The target is the bacterial death-on-curing protein.

Target sequence: MKKRPKVPEFLGIEEILQIHQDHLARDGGSPGIRDLELLQSAVVMPMAQFGGEYLHRDLFEMAAAYLFHIVQNHPFGDANKRTGAAAADIFLTLNGIDLRTEEKTFESIVLSVAEGKTDKSKLTQFLRESSQK

Starting nanobody, numbered sequentially along the chain: QVQLVETGGGSVQAGDSLTLSCAASERILSLSIMGWYRQVPGKEREPVAALLVVDGFTNYADSVEGRFTISRDNAKNTMYLRMSSLKPEDTAVYYCAAIQYPGVDEYITYWGQGTQVTVSS

The two are predicted to dock like this:
């Protein structure tokens, strides 16, 4: 008998906007959405389904999808890297997974994603290896 | 409206390879999933392989992983399913599908008409 996985707690557009606003309030930067369609794309990717199954098969792939697509799509005027990183971390936390990595290490891989040097598969592996529980 | 046309089906022997093609009548939007389903008479369609158009991310059913490869040629607006090490259990009608997301809570699915694959022992 095949056991279906529990439905993940996803971050929607409202949650991503709040995360972005929080980073602007803390660290400054230009407010606003540069491209709404690219923001909507980044929000849809982690929850997209084919044949009634999630395309991203586990929580780490889904978290990587948030980070990767927010950073690569650059939907905000500023704070895209910080928003993408926070989205992945918060998503894992909502789903009972604790990301344990040094801050500078995590920042380095996020920058590598932004520069096109780390693909989504490598990012997924990093998140999996850096997570507890 | 997007129209999908499958080609490449046929009859082969167990262990053979076969490549299916799916040509789309229009360029598929980047926020789309393309993929293959298959259906055995008397059973429901089951997903086989999927590809996320924006970045090429792929997913496979457990029963075909390692044997089948989905790919896409953006210039030709065509998706492929390369099937290797075919088994009699792979016998089915194979359907190409495209799923588009015009909004966060909405999706539209386009289907091809299907192509028969028959694998003999």
């Amino acid at each position: 008998m095949k056991k279906r996985p529990k439905v993940p707690e996803f971050l929607g557009i409202e949650e991503i906007l709040q995360i972005h606003q929080d980073h602007l309030a803390r660290d400054g930067g230009s407010p606003g959405i540069r491209d709404l369609e690219l923001l909507q794309s980044a929000v849809v990717m982690p929850m997209a389904q084919f044949g009634g199954e999630y395309l991203h098969r586990d929580l780490f792939e889904m978290a990587a999808a948030y980070l990767f697509h927010i950073v690569q799509n650059h939907p905000f005027g500023d704070a895209n890297k910080r928003t993408g990183a926070a989205a992945a971390d918060i998503f894992l936390t909502l789903n009972g997974i604790d990301l344990r990595t040094e801050e500078k290490t995590f920042e380095s891989i996020v920058l590598s994603v932004a520069e096109g040097k780390t693909d989504k598969s490598k990012l997924t592996q990093f998140l999996r290896e850096s997570s507890q529980k | 409206q997007v129209q999908l046309v499958e080609t490449g089906g046929g009859s082969v022997q167990a262990g053979d390879s076969l490549t299916l093609s799916c040509a789309a009548s229009e360029r598929i939007l980047s926020l789309s999933i393309m993929g293959w389903y298959r259906q055995v008479p008397g059973k429901e369609r089951e997903p086989v392989a999927a590809l996320l158009v924006v970045d090429g991310f792929t997913n496979y059913a457990d029963s075909v992983e390692g044997r089948f490869t989905i790919s896409r040629d953006n210039a030709k607006n065509t998706m492929y399913l390369r099937m290797s090490s075919l088994k009699p259990e792979d016998t089915a009608v194979y359907y190409c599908a495209a799923i588009q997301y015009p909004g966060v809570d909405e999706y539209i699915t386009y289907w091809g008409q299907g192509t028969q694959v028959t694998v003999s022992s």

Every structure and outcome here is a model's prediction, and none has been checked by experiment.

We begin with L31R, G35R and F57L, which together are expected to hurt. In the starting design, our reference, the binder's Leu31 in CDR1 rests on the target's Ser41 and Met45, and Gly35 grazes its Phe50. Phe57 in CDR2 lies against the target's Leu55, His56 and Lys120. The variant cannot be placed reliably, perhaps because it brings bulky charges to largely nonpolar spots while shrinking an aromatic contact.

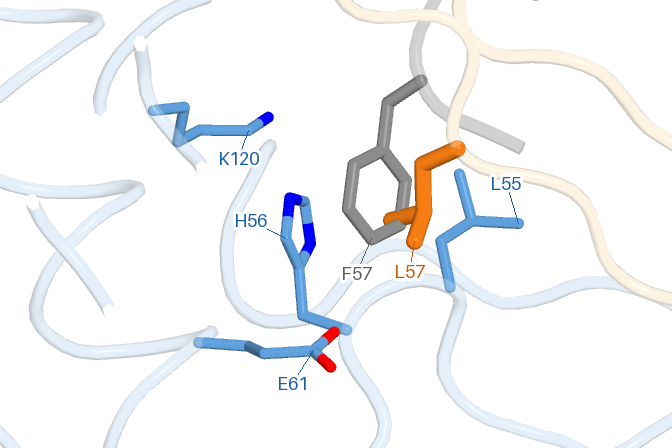
F57L beside target Leu55, His56, Glu61 and Lys120, with the old side chain gray, the new one orange and the target's residues blue. These views use one predicted model apiece and draw its polar contacts as dashes; the text goes by what most predictions agree on, which may be fewer bonds.

Next, L52K with Y101W is expected to hurt badly. The binder's Leu52 in CDR2 sits on the target's Met45 and Leu55. Tyr101 in CDR3 covers target Val44 and Ala48 and hydrogen-bonds to the backbone of Gln49. No convincing complex emerges. Lysine may be costly to bury, and tryptophan may not fit, but we cannot separate the two.

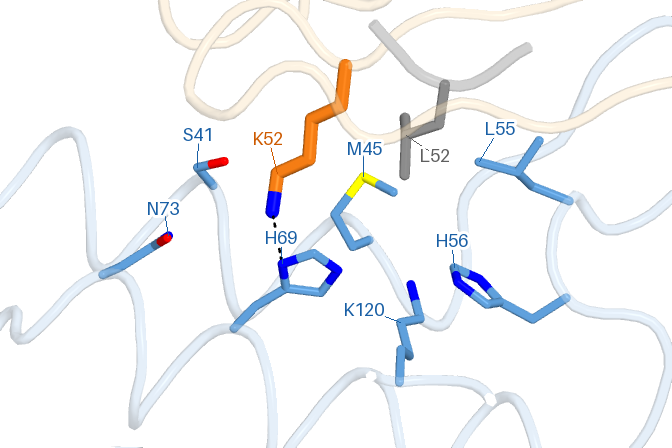
L52K among target residues including Met45, Leu55 and His69.

The combination L29R, I33V and N59K is expected to help. In CDR1, Leu29 had no lasting contact, whereas Arg29 forms a salt bridge with target Glu37. Val33 keeps the target's Phe50 and Leu55 but lets go of Ala48. In CDR2, Asn59 hydrogen-bonded to target Arg57 and the Leu55 backbone; Lys59 instead pairs with Glu53, bonds to the Tyr54 backbone and leans on Leu55. The new charge pairs plausibly outweigh the loss of links from binder Tyr60 and Asp62 to Arg57. This variant becomes the reference.

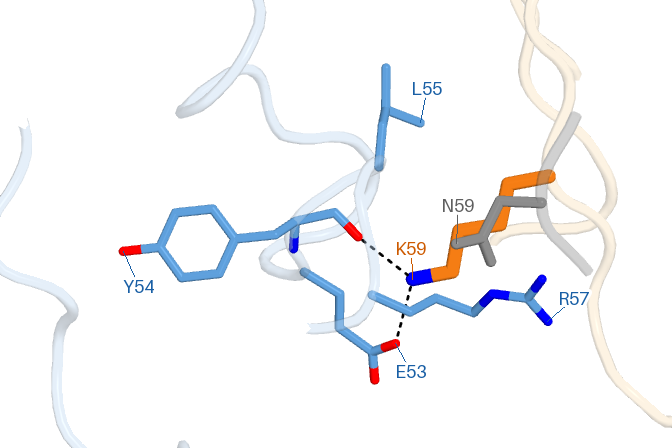
N59K with target Glu53, Tyr54, Leu55 and Arg57.

Putting isoleucine back with V33I is expected to make little difference. Either branched side chain touches the target's Phe50 and Leu55, although binder Lys59 now lies close to the like-charged target Arg57. So the previous gain probably came from position 29, position 59 or both. We keep Val33.

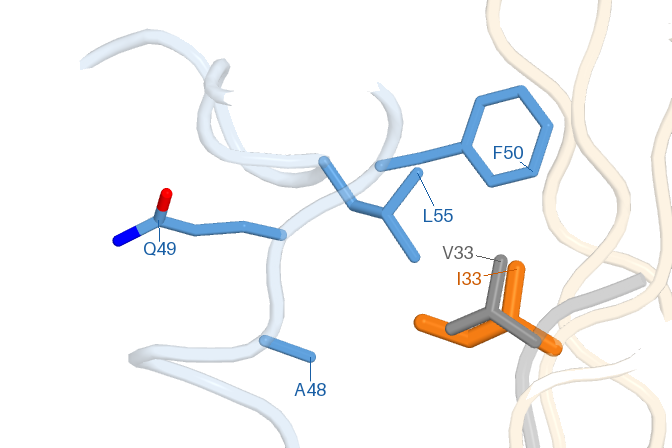
V33I near target Ala48, Gln49, Phe50 and Leu55.

Now take V54Y, D55R and F57D, all in CDR2, a set that is expected to hurt. In the reference, Val54 touches target Met45, Asp55 hydrogen-bonds to His69 and pairs with Lys120, and Phe57 covers the neighboring surface. The variant has no dependable pose. Reversing the charge beside Lys120 and removing the ring are both plausible causes.

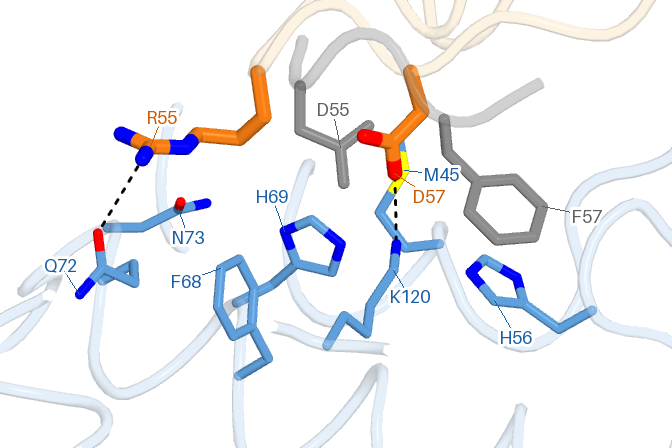
D55R and F57D, with target residues including His56, His69 and Lys120.

F57W together with K59N is expected to help. Trp57 keeps the phenylalanine's contacts with target Leu55, His56 and Lys120, extends to Glu61 and Ser121, and adds a hydrogen bond to the Leu55 backbone. That suggests a use for both the larger ring and its NH. Asn59 gives up the Glu53 salt bridge but recovers its bonds to the target's Arg57 and Leu55 backbone. We carry both mutations forward.

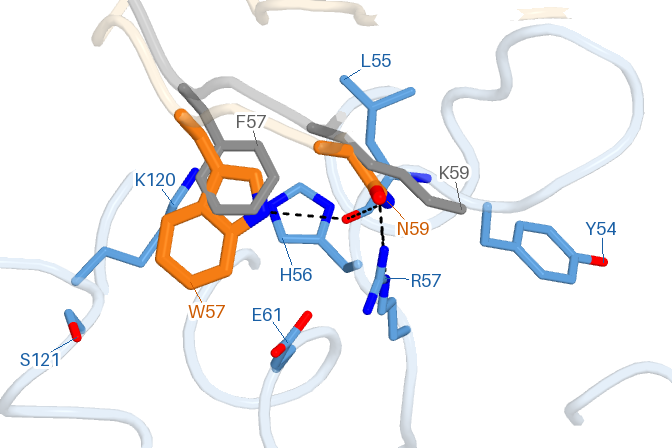
F57W and K59N with target Leu55, His56, Arg57, Glu61, Lys120 and Ser121.

With L52F, A97V and V104Q, the change is expected to hurt considerably. Phe52 meets target Met45 and Leu55 just as leucine did. In CDR3, Ala97 sat against target Phe50, which Val97 only brushes, and Gln104 makes glancing contacts where valine nestled against Val43, Val44 and Met47. Binder Leu31, Tyr37 and Trp57 also lose some packing. The larger side chains may be spoiling a close fit.

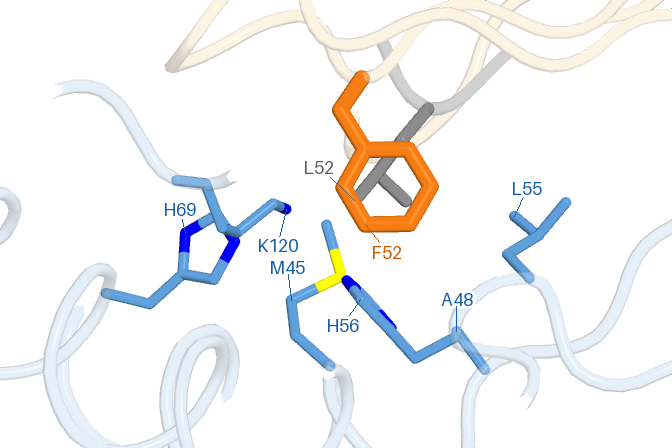
L52F among target residues including Met45, Ala48 and Leu55.

The pair L51P and Y101F is also expected to hurt a great deal, and leaves the binding mode uncertain. Leu51 in CDR2 hardly touches target Leu55, but proline could distort the strand beside the binder's Ala50 and Leu52. Phe101 lacks the hydroxyl that tyrosine can offer to the target's Gln49 backbone. Either could be responsible.

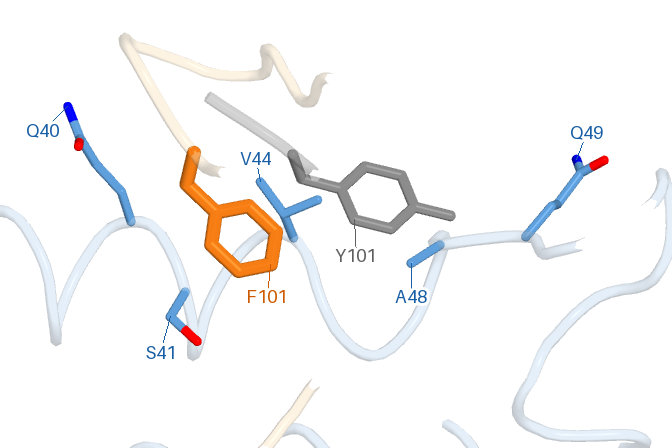
Y101F near target Val44, Ala48 and Gln49.

We turn to G35K, A50S and I99V, which are expected to hurt severely. All three binder positions face the target's Phe50: Gly35 lightly, Ala50 and Ile99 closely. The model finds no trustworthy arrangement for this variant. My reading is that lysine crowds the ring's space, while serine and valine leave its surroundings more polar and less well filled.

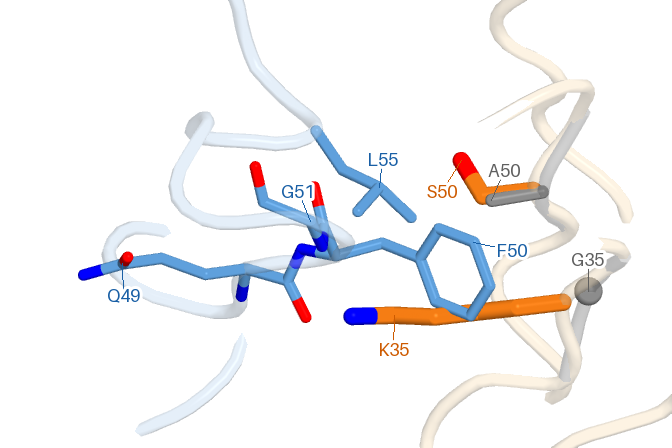
A50S and G35K, laid onto the earlier design's pose, with target Gln49, Phe50, Gly51 and Leu55.

A single mutation in CDR3, P102L, is expected to help. Pro102 had no regular partner, and leucine merely skims target Gln40. Meanwhile, binder Asn59 loses its bond to the Leu55 backbone and Val104 slips off Val44. The contacts do not explain this gain, though removing proline might let the loop settle differently. Leu102 joins the reference.

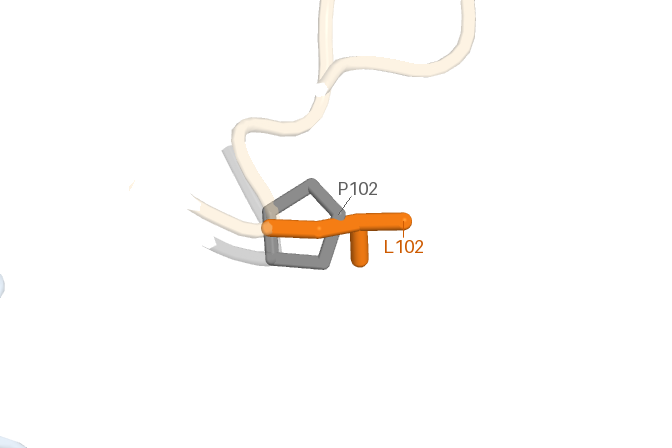
P102L, with no target residue close enough to be drawn.

Two residues along, V104P is expected to be roughly neutral. Valine touches the target's Met47, while proline touches Val44, and binder Asn59 regains its bond to the Leu55 backbone. One small nonpolar contact seems to substitute for another, and the reference keeps valine.

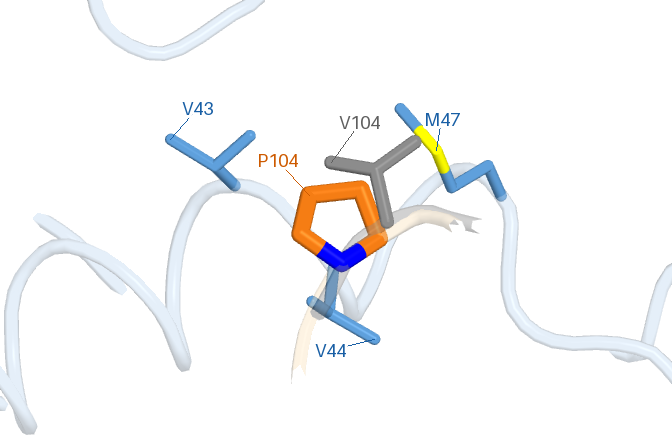
V104P beside target Val43, Val44 and Met47.

Y101S combined with L102F is expected to hurt markedly. Ser101 still touches target Val44, but loses the tyrosine's reach to Ala48 and its bond to the Gln49 backbone. Phe102 only grazes Val44, so the new ring appears not to replace the old one. Elsewhere, binder Asp55 gains contact with target His69, while Leu31 comes away from Ser41, Val44 and Met45.

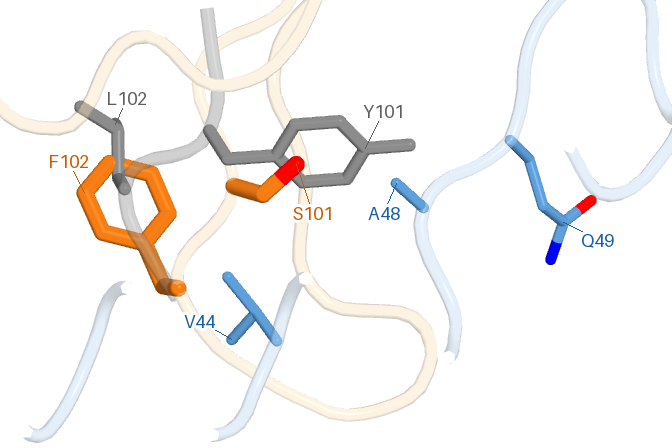
Y101S and L102F with target Val44, Ala48 and Gln49.

Consider W57Y, G103S and Y107P, expected to hurt substantially. Tyr57 stays on target Leu55 and His56 and hydrogen-bonds to Glu61, but loses Lys120, Ser121 and the tryptophan's backbone bond. Binder Val54 also leaves Met45, and Asn59 rearranges its contacts. In CDR3, position 103 still just skims target Val44 and position 107 stays free of the target, so any harm there may come through loop shape.

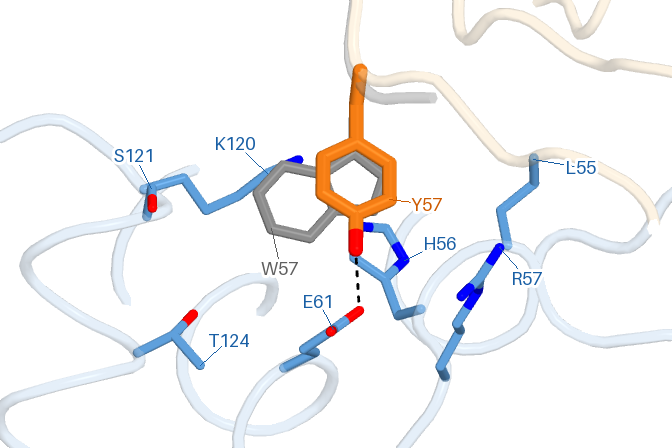
W57Y with target residues including Leu55, His56, Glu61, Lys120 and Ser121.

Introducing two acids, V33D and L52E, is expected to hurt heavily. In the reference, these binder positions cover the target's Phe50, Leu55 and Met45. No reliable pose survives, which fits the cost of stripping water from carboxylates to press them against a greasy patch.

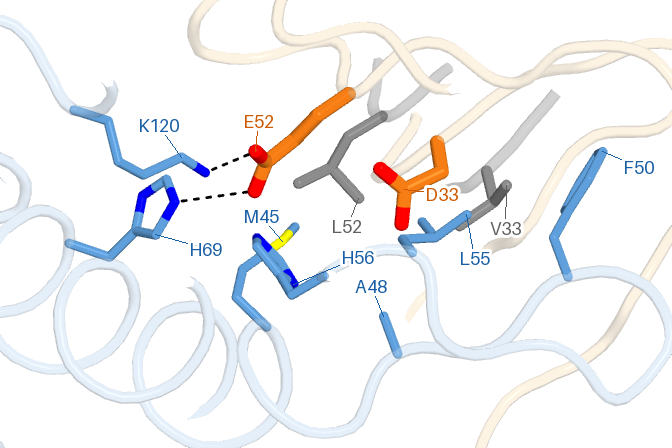
L52E and V33D with target residues including Met45, Phe50 and Leu55.

The variant with S30R, W57Y and V104P is expected to hurt. Ser30 in CDR1 brushed target Met45, Arg30 finds no steady partner, and neighboring Leu31 loses its packing. Pro104 again trades target Met47 for Val44. Tyr57 holds His56 and Lys120 and bonds to Glu61, but gives up Leu55 and Ser121. Since V104P alone was neutral, suspicion falls on the other two mutations.

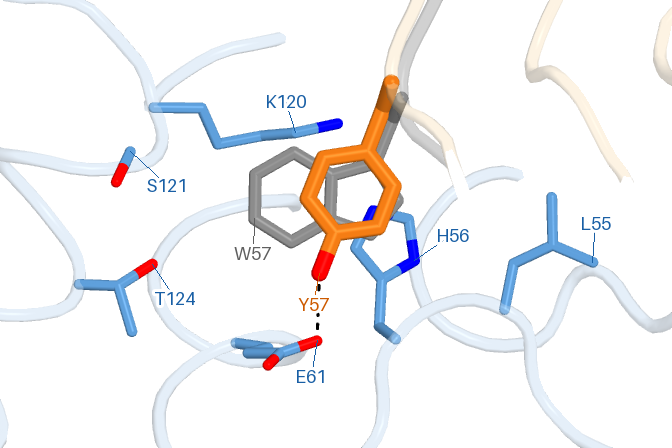
W57Y beside target Leu55, His56, Glu61, Lys120 and Ser121.

Two reductions in size within CDR2, L51A and T58S, are expected to help. Position 51 only grazes target Leu55 before and after, and position 58 has no persistent contact. Binder Asn59 recovers its bond to the Leu55 backbone, while Leu31 leaves Ser41, Val44 and Met45. Both shifts also occurred in the preceding variant, so the contacts do not account for the gain. This becomes our reference.

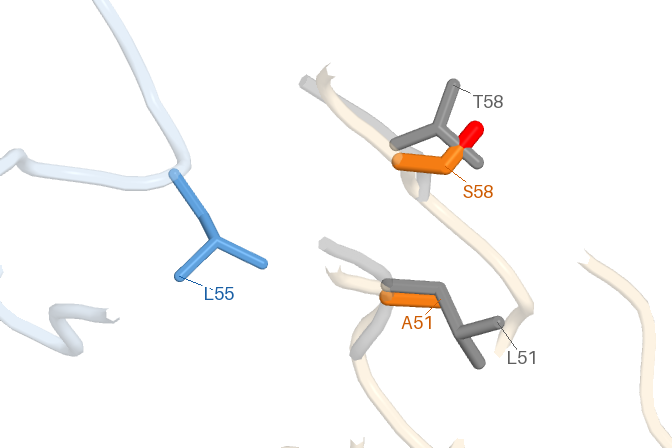
L51A and T58S with target Leu55.

M34W, W57T and V104D are together expected to hurt sharply. Trp34 in CDR1 loses methionine's faint touch on target Phe50. Thr57 hydrogen-bonds to Lys120 but gives up all the tryptophan's packing, and binder Asn59 and Tyr60 lose their bonds to target Arg57. Asp104 hovers by Val43, Val44 and Met47, where valine packed on Met47. Small gains elsewhere apparently cannot make up for so much lost contact.

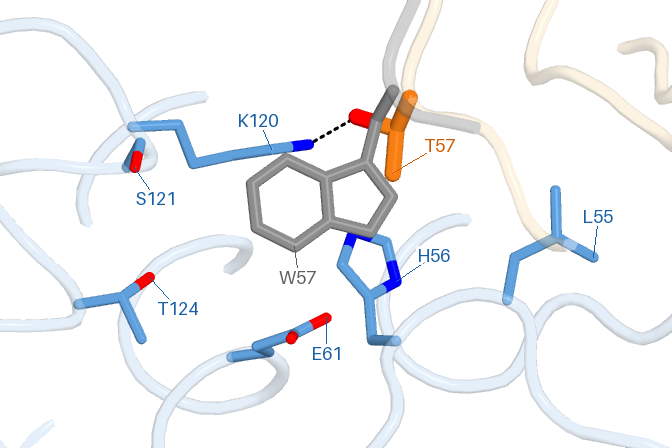
W57T with target residues including Leu55, His56, Glu61 and Lys120.

Combining A51L, W57Y and V104P is expected to hurt. Leu51 skims target Leu55 as alanine did, and Pro104 moves from Met47 to Val44. Tyr57 again keeps His56 and Lys120 and bonds to Glu61, at the expense of Leu55 and Ser121. The smaller ring is a likely contributor, although this variant also undoes half of a helpful pair.

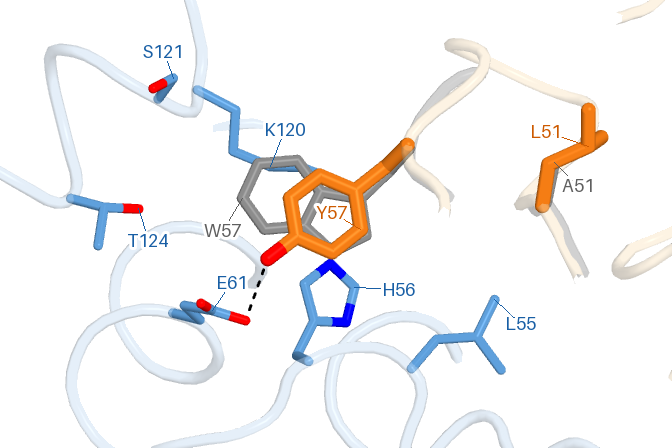
W57Y and A51L with target residues including Leu55, His56, Glu61 and Lys120.

The best design overall is therefore the reference reached with L51A and T58S, which also carries L29R, I33V, F57W and P102L. It is predicted to be far better than the start, with a confidently modelled interface.

Its sequence is: QVQLVETGGGSVQAGDSLTLSCAASERIRSLSVMGWYRQVPGKEREPVAAALVVDGWSNYADSVEGRFTISRDNAKNTMYLRMSSLKPEDTAVYYCAAIQYLGVDEYITYWGQGTQVTVSS

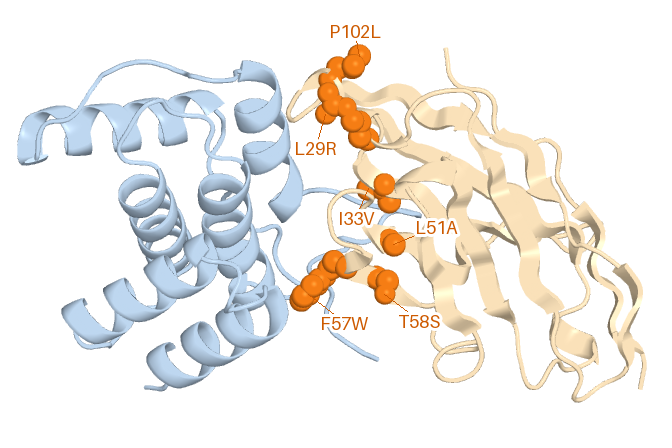
The whole final complex, with the target pale blue, the binder pale orange and side chains that differ from the start as orange spheres.

So what does this target want? The predictions favor a close, largely nonpolar fit around its Phe50 and Leu55. The binder supplies this with valine or isoleucine at 33, small Ala50 and Ala97, Ile99, and Leu52, which also reaches target Met45. Framework Tyr37 and Pro47 complete the cradle, with Tyr37 bonding to the target's Gly51 backbone.

On one side, the predictions favor tryptophan at binder position 57, spanning the surface from target Leu55 to Ser121 and bonding to the backbone. Beside it, Asp55 pairs with target Lys120, and Asn59 and the Tyr60 backbone bond to target Arg57. On the other side, they favor Tyr101 over target Val44 and Ala48, with its bond to the Gln49 backbone, and a compact nonpolar residue, valine or proline, at 104. Leucine at 102 and the Ala51 and Ser58 pair are also preferred, for reasons the contacts leave open.

The changes to avoid were made in combinations, so individual blame is uncertain. Still, the predictions argue against charges at binder positions 33, 35 and 52, polar side chains at 104, reversing the charge at 55, proline at 51, and replacing Trp57 or Tyr101.